Q: The target is a VOC domain-containing protein, or one domain of it: MACRIGELVLGCREPEVLARFWCEVLDFVVLGREEDGSMEIGPREGFGGPQPTLFLSRRDEPEKGKSRLHIDVNATDRDQDAELERLLKLGARPADIGQTGQEQWHVLADPEGNEFCLLKARLNPL

The starting minibinder is: GEYKLYPVKMPDDETDDQAFLKGYAIREALQDEYGANRVIPIATEIVEDKDGNLWVVPLYYDN

In silico complex, binder last:
Amino acid sequence: MACRIGELVLGCREPEVLARFWCEVLDFVVLGREEDGSMEIGPREGFGGPQPTLFLSRRDEPEKGKSRLHIDVNATDRDQDAELERLLKLGARPADIGQTGQEQWHVLADPEGNEFCLLKARLNPL
Amino acid sequence: GEYKLYPVKMPDDETDDQAFLKGYAIREALQDEYGANRVIPIATEIVEDKDGNLWVVPLYYDN
Repeated sequence: MACRIGELVLGCREPEVLARFWCEVLDFVVLGREEDGSMEIGPREGFGGPQPTLFLSRRDEPEKGKSRLHIDVNATDRDQDAELERLLKLGARPADIGQTGQEQWHVLADPEGNEFCLLKARLNPL
Repeated sequence: GEYKLYPVKMPDDETDDQAFLKGYAIREALQDEYGANRVIPIATEIVEDKDGNLWVVPLYYDN
């Protein structure tokens, strides 16, 4: 028997704002709220499935520097160009971390400036 | 299926941004080699080991 990865933790200032964004991006729902304003989001089937849940850990002060966790996503029900358009409309913004522009992935930022990547491949839905 | 890691040690002079770009390239190469629906990306993280070395670590689900 071994452990399974169940949850990712993302520090944030406004969990409600990030929850709205990431729920739309990942087709997640709110699974719970904490008294300090932190929130857990995840698939409708909840914790323990093939997709990890995401814990939005409220912080009063921003961490120094940028987050060292980048979420990686792929399109499923549309091609990458259409998915990029959807993500931008949801509030993602292009981010420049030194990519040349010849890559087949897109580096984006969520509403709090956390960088993430829309990768090239189109996956089957889980 | 199961979750897997692909840790790559960061050179002393590599920035976080450079490491993430390398991580994405590793992710793309894995998907190209094994099939996109076999290598499902989750996240890429920079972590520190006990000796103070930094690692860029793509996390993926091996379907």

A: All structures here, and all verdicts on whether an edit helps or harms binding, are computed rather than measured.

Q: How does the binder fare with A25→F + I42→D? Its A25 grazes target W105, while I42, in its second strand, rests on target P52 and pairs backbones with target D72.

A: Predicted binding is far weaker, and no reliable pose emerges. Aspartate may be repelled by target D72, or phenylalanine may crowd W105, but the effects cannot be separated.

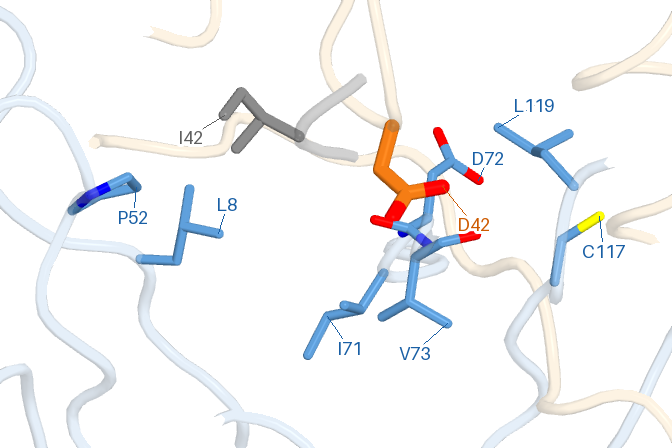
I42→D is overlaid on the earlier pose near target P52 and D72, with the old side chain gray, the new one orange and target residues blue. These views use one predicted model apiece and draw its polar contacts as dashes; the text goes by what most predictions agree on, which may be fewer bonds.

Q: What about D17→K? This first-helix aspartate forms a salt bridge with target K66, touches I97 and lies near the like-charged E115.

A: The modelled interface deteriorates sharply, leaving the binder's placement uncertain. Facing K66 with another positive charge probably outweighs any attraction to E115.

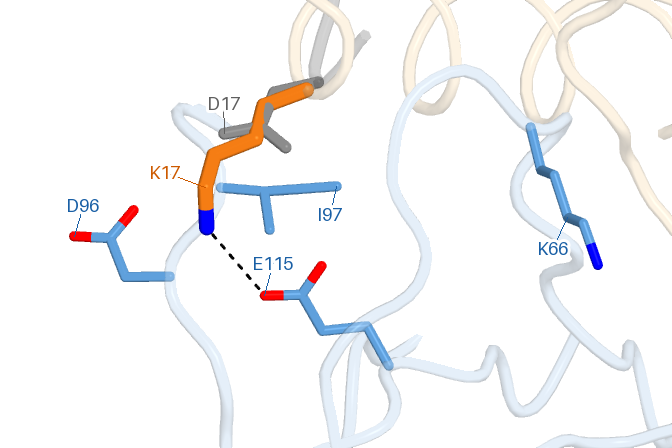
D17→K is shown with target K66, I97 and E115.

Q: And I42→Y + T44→L? Besides I42's contacts, T44 hydrogen-bonds to target D72 and pairs backbones with H70.

A: This candidate scores far below the incumbent, still the starting design, and has no trustworthy pose. Leucine lacks threonine's hydroxyl, and either larger side chain could disturb the strand pairing.

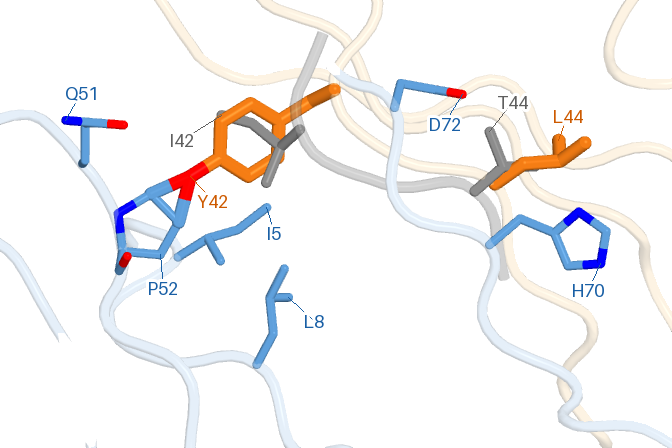
I42→Y + T44→L appears beside target P52, H70 and D72.

Q: In the helix, L21 lies against the target loop at I97, G98 and Q99. What does L21→Q do?

A: Predicted affinity is much higher, making this the incumbent. Glutamine still packs on target I97 and Q99, reaches W105, and hydrogen-bonds to both W105 and the I97 backbone. Its amide seems to satisfy polar groups that leucine could only cover.

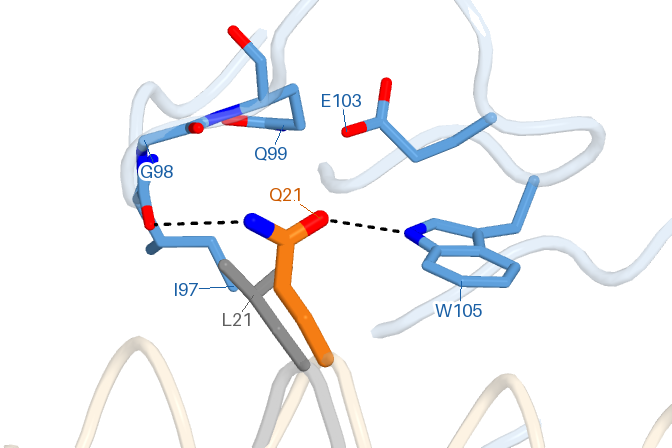
L21→Q is drawn with target I97, G98, Q99 and W105.

Q: Further along the helix, E28 touches target W105, L119 and K120 and hydrogen-bonds to the K120 backbone. How does E28→R compare?

A: It is predicted to weaken binding greatly, with no convincing bound arrangement. Arginine may be unable to make that backbone bond, and it brings positive charge near K120.

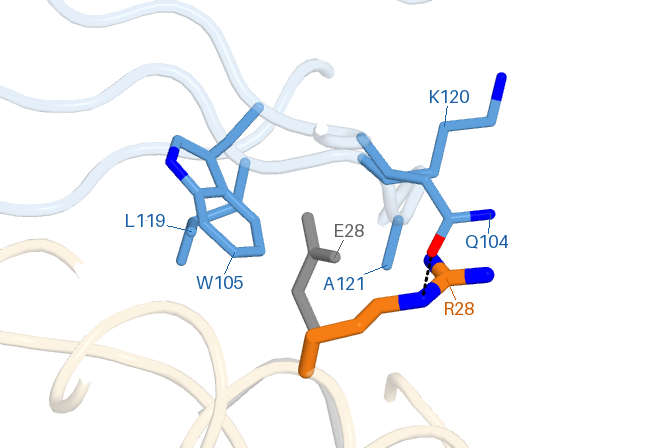
E28→R is seen near target W105, L119 and K120.

Q: The binder's D16 forms a salt bridge with target R68. What happens with D16→S?

A: Predicted binding is weaker. Serine makes no lasting contact with the target, presumably being too short and lacking the charge to hold R68.

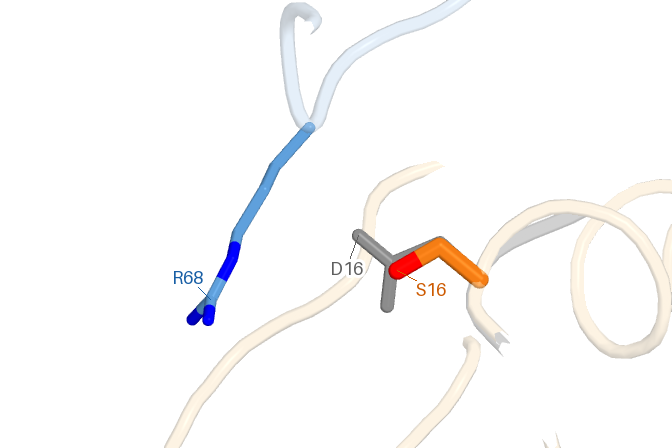
D16→S is shown beside target R68.

Q: Take Q21→P + E45→L. Q21 hydrogen-bonds to target I97 and W105, and E45, in the second strand, leans on target L69.

A: The modelled interface improves, and both edits carry forward. Proline touches only I97, while the new leucine stays on L69. A hydrophobic partner for L69 may more than repay the lost hydrogen bonds, though neither edit is tested alone.

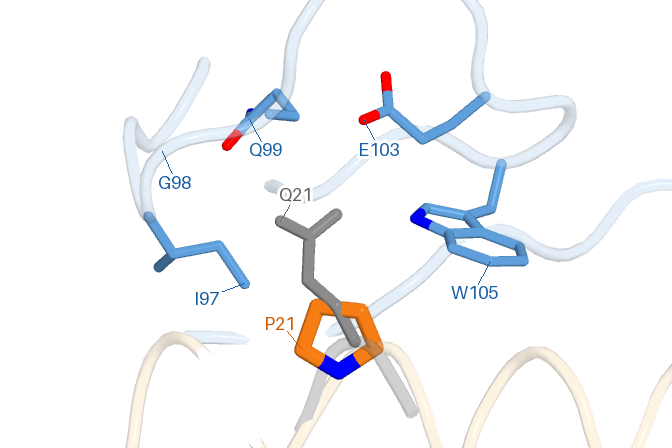
Q21→P is pictured with target I97, Q99 and W105.

Q: D16 now packs against target R68 as well as pairing with its charge. What of D16→E?

A: It scores below the incumbent. Glutamate keeps both interactions, so these contacts do not explain the drop. Perhaps the shorter aspartate holds the same bridge with less flexibility.

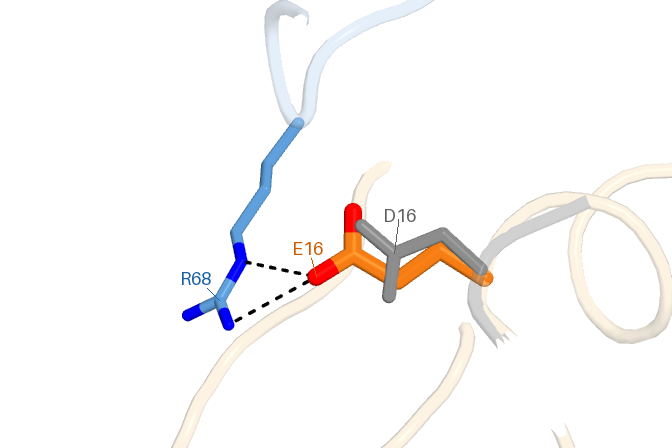
D16→E appears next to target R68.

Q: Consider Y3→E + P21→Q. In the first strand, Y3 covers target I5, P50 and P52 and hydrogen-bonds to the G49 and P50 backbone. P21 touches target I97.

A: Predicted affinity is higher, so this becomes the incumbent. E3 keeps contact with target I5 and forms a salt bridge with R4, while Q21 regains its bonds to I97 and W105. Either change could account for the gain.

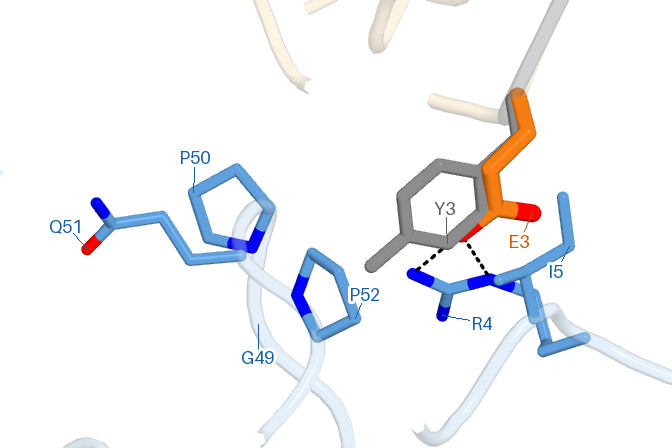
Y3→E is drawn with target R4, I5, P50 and P52.

Q: How about Q21→L + D62→T? Q21 has those two hydrogen bonds, and the binder's D62 has no regular target contact.

A: Predicted binding is much weaker. Leucine returns to target I97, G98 and Q99 without hydrogen bonds, and T62 stays clear of the target. Position 21 is the likelier cause, given the earlier isolated comparison of leucine and glutamine.

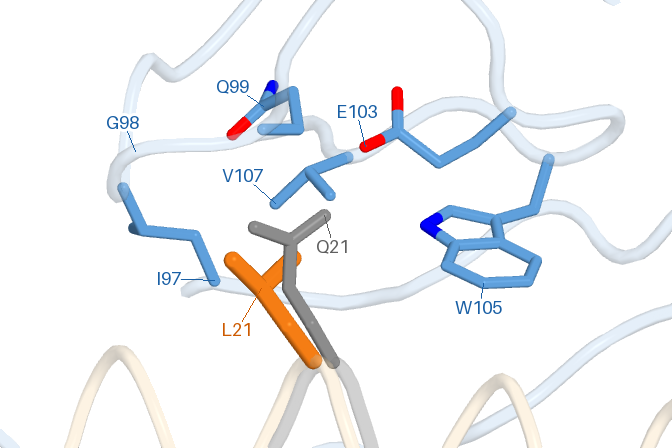
Q21→L is shown among target I97, G98, Q99 and W105.

Q: The helix's F20 packs against target R68 and H70. What follows from F20→I?

A: The modelled interface deteriorates badly. Isoleucine touches H70 but loses R68. A broad, flat ring can probably span both residues in a way the branched side chain cannot.

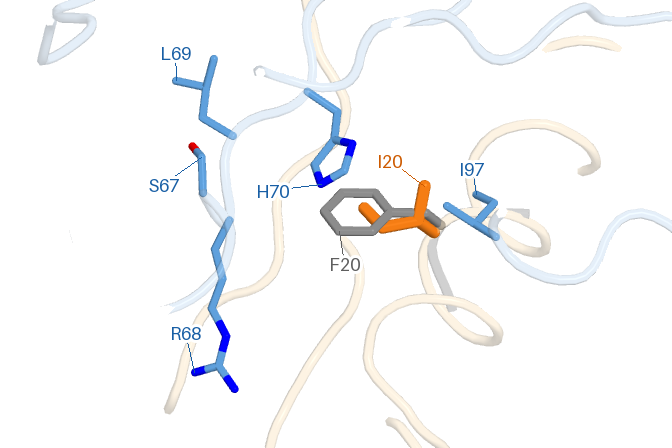
F20→I is seen with target R68 and H70.

Q: One turn on, Y24 hydrogen-bonds to target H70 and packs on D72, W105 and C117. What does Y24→F give?

A: Predicted affinity is lower. Phenylalanine touches all four residues but loses the hydrogen bond, suggesting that the hydroxyl contributes.

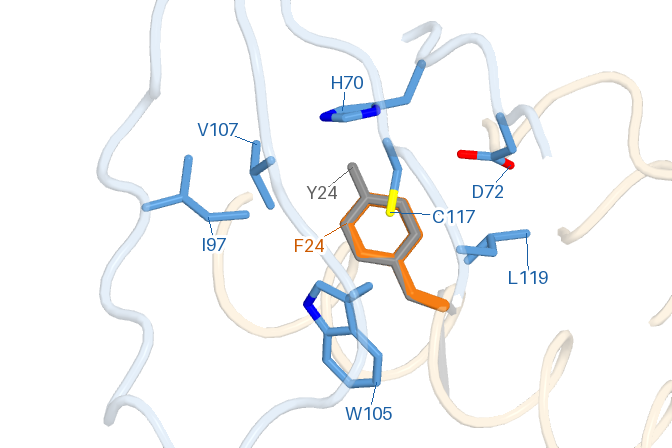
Y24→F appears among target H70, D72, W105 and C117.

Q: And E3→Y + Y60→F? E3 touches target I5 and bridges to R4, while the binder's Y60 makes no steady contact across the interface.

A: The pair is predicted to weaken binding. Y3 recovers its contacts around target P50 but gives up the salt bridge, and F60 stays off the target. This hints that glutamate suits position 3, although Y60→F could affect the binder's own fold.

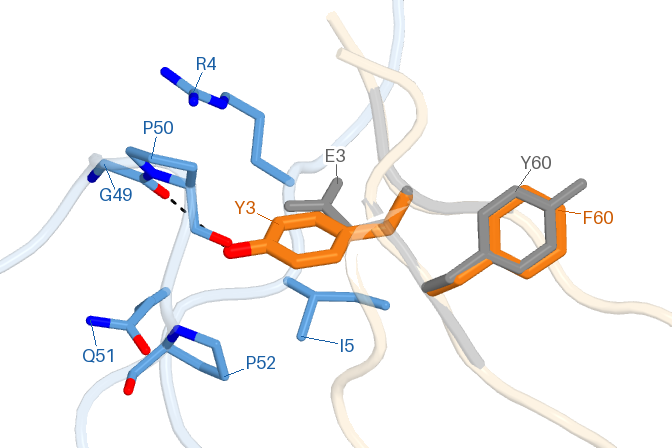
The candidate E3→Y + Y60→F is shown around target R4, I5 and P50.

Q: In the second strand, P41 nestles against target D72, V73, N74 and L119. How does P41→Y fare?

A: It scores far below the incumbent. Tyrosine keeps only D72, and the binder also loses the E3 salt bridge and both Q21 hydrogen bonds. The large ring may not fit, shifting the whole binder.

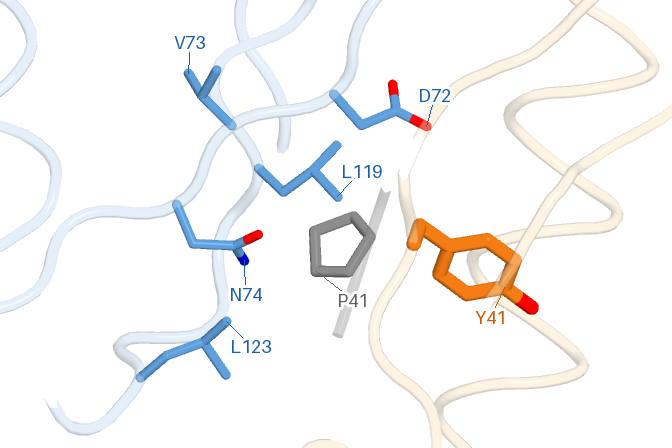
P41→Y is drawn with target D72, V73, N74 and L119.

Q: What about Y24→D, replacing the tyrosine that bonds to target H70 and packs on D72, W105 and C117?

A: Predicted affinity is far lower. Aspartate hydrogen-bonds to target W105 and touches C117 and L119, but loses H70, while the binder's Q21 loses W105. A negative charge close to target D72 probably compounds the loss of the ring.

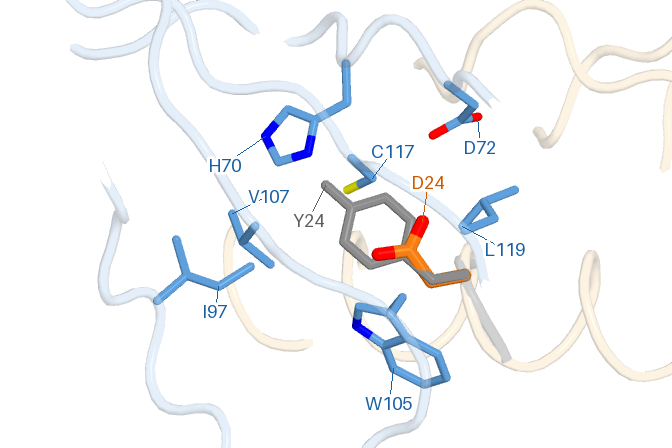
Y24→D is pictured near target H70, D72, W105 and L119.

Q: E28 currently touches target L119 and K120 and bonds to the K120 backbone. What does E28→H do?

A: It is predicted to weaken binding substantially. Histidine hydrogen-bonds to target Q104 and packs on W105 and K120, but loses L119 and the backbone bond. With arginine also faring poorly, this site appears to prefer glutamate's reach and negative charge.

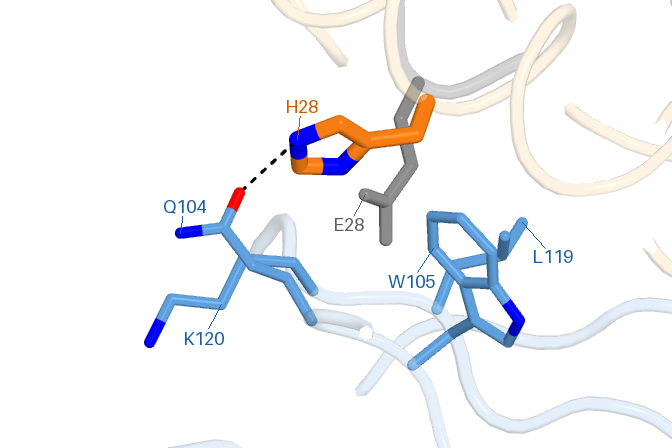
E28→H is shown with target Q104, W105, L119 and K120.

Q: Next door in the helix, R27 forms a salt bridge with target D72 and touches L119. How does R27→H compare?

A: Predicted binding is stronger, and the edit joins the incumbent. Histidine hydrogen-bonds to D72 and still packs on D72 and L119. The binder's Y24 gains target I97, and its E28 regains W105. The compact ring may let the helix settle better, though the contacts leave the reason uncertain.

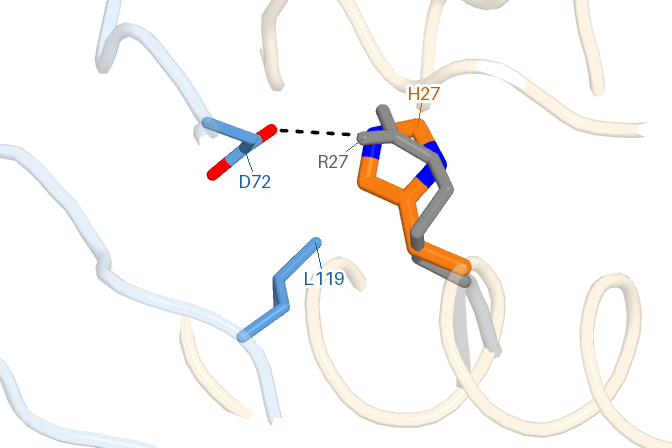
R27→H appears beside target D72 and L119.

Q: Y24 now touches target I97 along with D72, W105 and C117, and still bonds to H70. What of Y24→L?

A: The modelled interface deteriorates. Leucine packs on target H70, W105, C117 and L119 without the hydrogen bond, and the binder's Q21 loses W105. Hydrophobic bulk alone seems unable to replace a ring tipped with a hydroxyl.

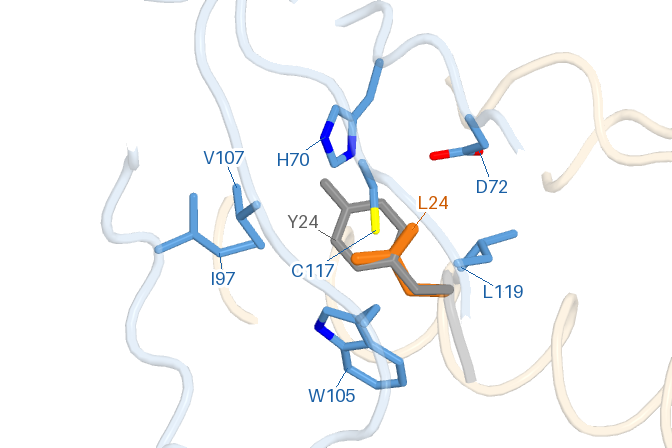
Y24→L is seen among target H70, W105, C117 and L119.

Q: In the third strand, L54 rests on target R68. What happens with L54→E?

A: Predicted affinity is essentially unchanged, and the incumbent stays. Glutamate forms a salt bridge with R68, which apparently makes an even trade for leucine's packing.

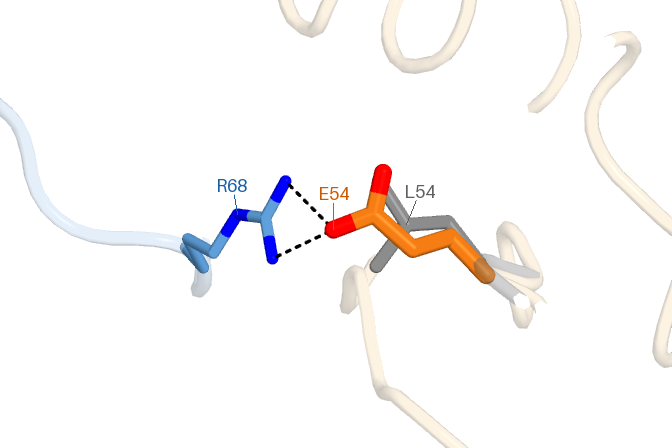
L54→E is drawn next to target R68.

Q: Which design is best overall?

A: It carries Y3→E + L21→Q + R27→H + E45→L and scores far above the start, with a confidently modelled interface: GEEKLYPVKMPDDETDDQAFQKGYAIHEALQDEYGANRVIPIATLIVEDKDGNLWVVPLYYDN

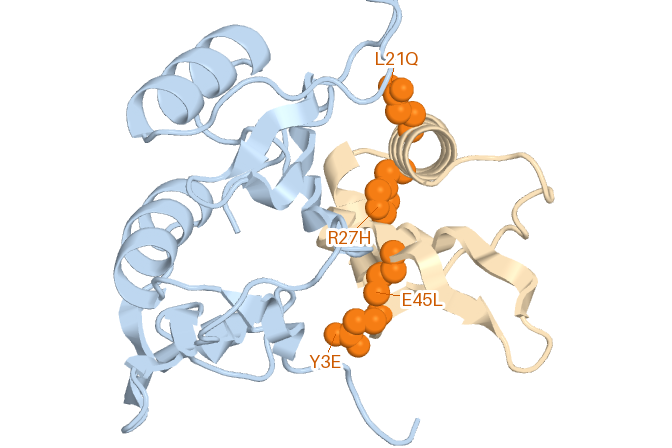
The final complex shows the target in pale blue and the binder in pale orange, with side chains changed from the start as orange spheres.

Q: What does this target want from a binder?

A: The predictions favor a strand that pairs with the target's backbone at R68, H70 and D72, supported by a helix. In that strand, compact P41 is preferred to tyrosine. I42 and T44 look worth keeping and leucine at 45 suits target L69, though all three are tested only in paired edits.

On the helix, they favor aspartates at 16 and 17 for target R68 and K66, an aromatic ring at 20 across R68 and H70, and tyrosine at 24 to bond with H70. Glutamine at 21 suits target I97 and W105, histidine at 27 suits D72, and glutamate at 28 suits K120. More tentatively, glutamate at 3 pairs well with target R4, while 54 accepts leucine or glutamate.

The predictions argue against positive charge at 17 or 28, leucine at 21, extra bulk at 41 and an acid at 24 beside target D72. A salt bridge is no guarantee of stronger predicted binding, so the side chain's length and shape need to fit as well.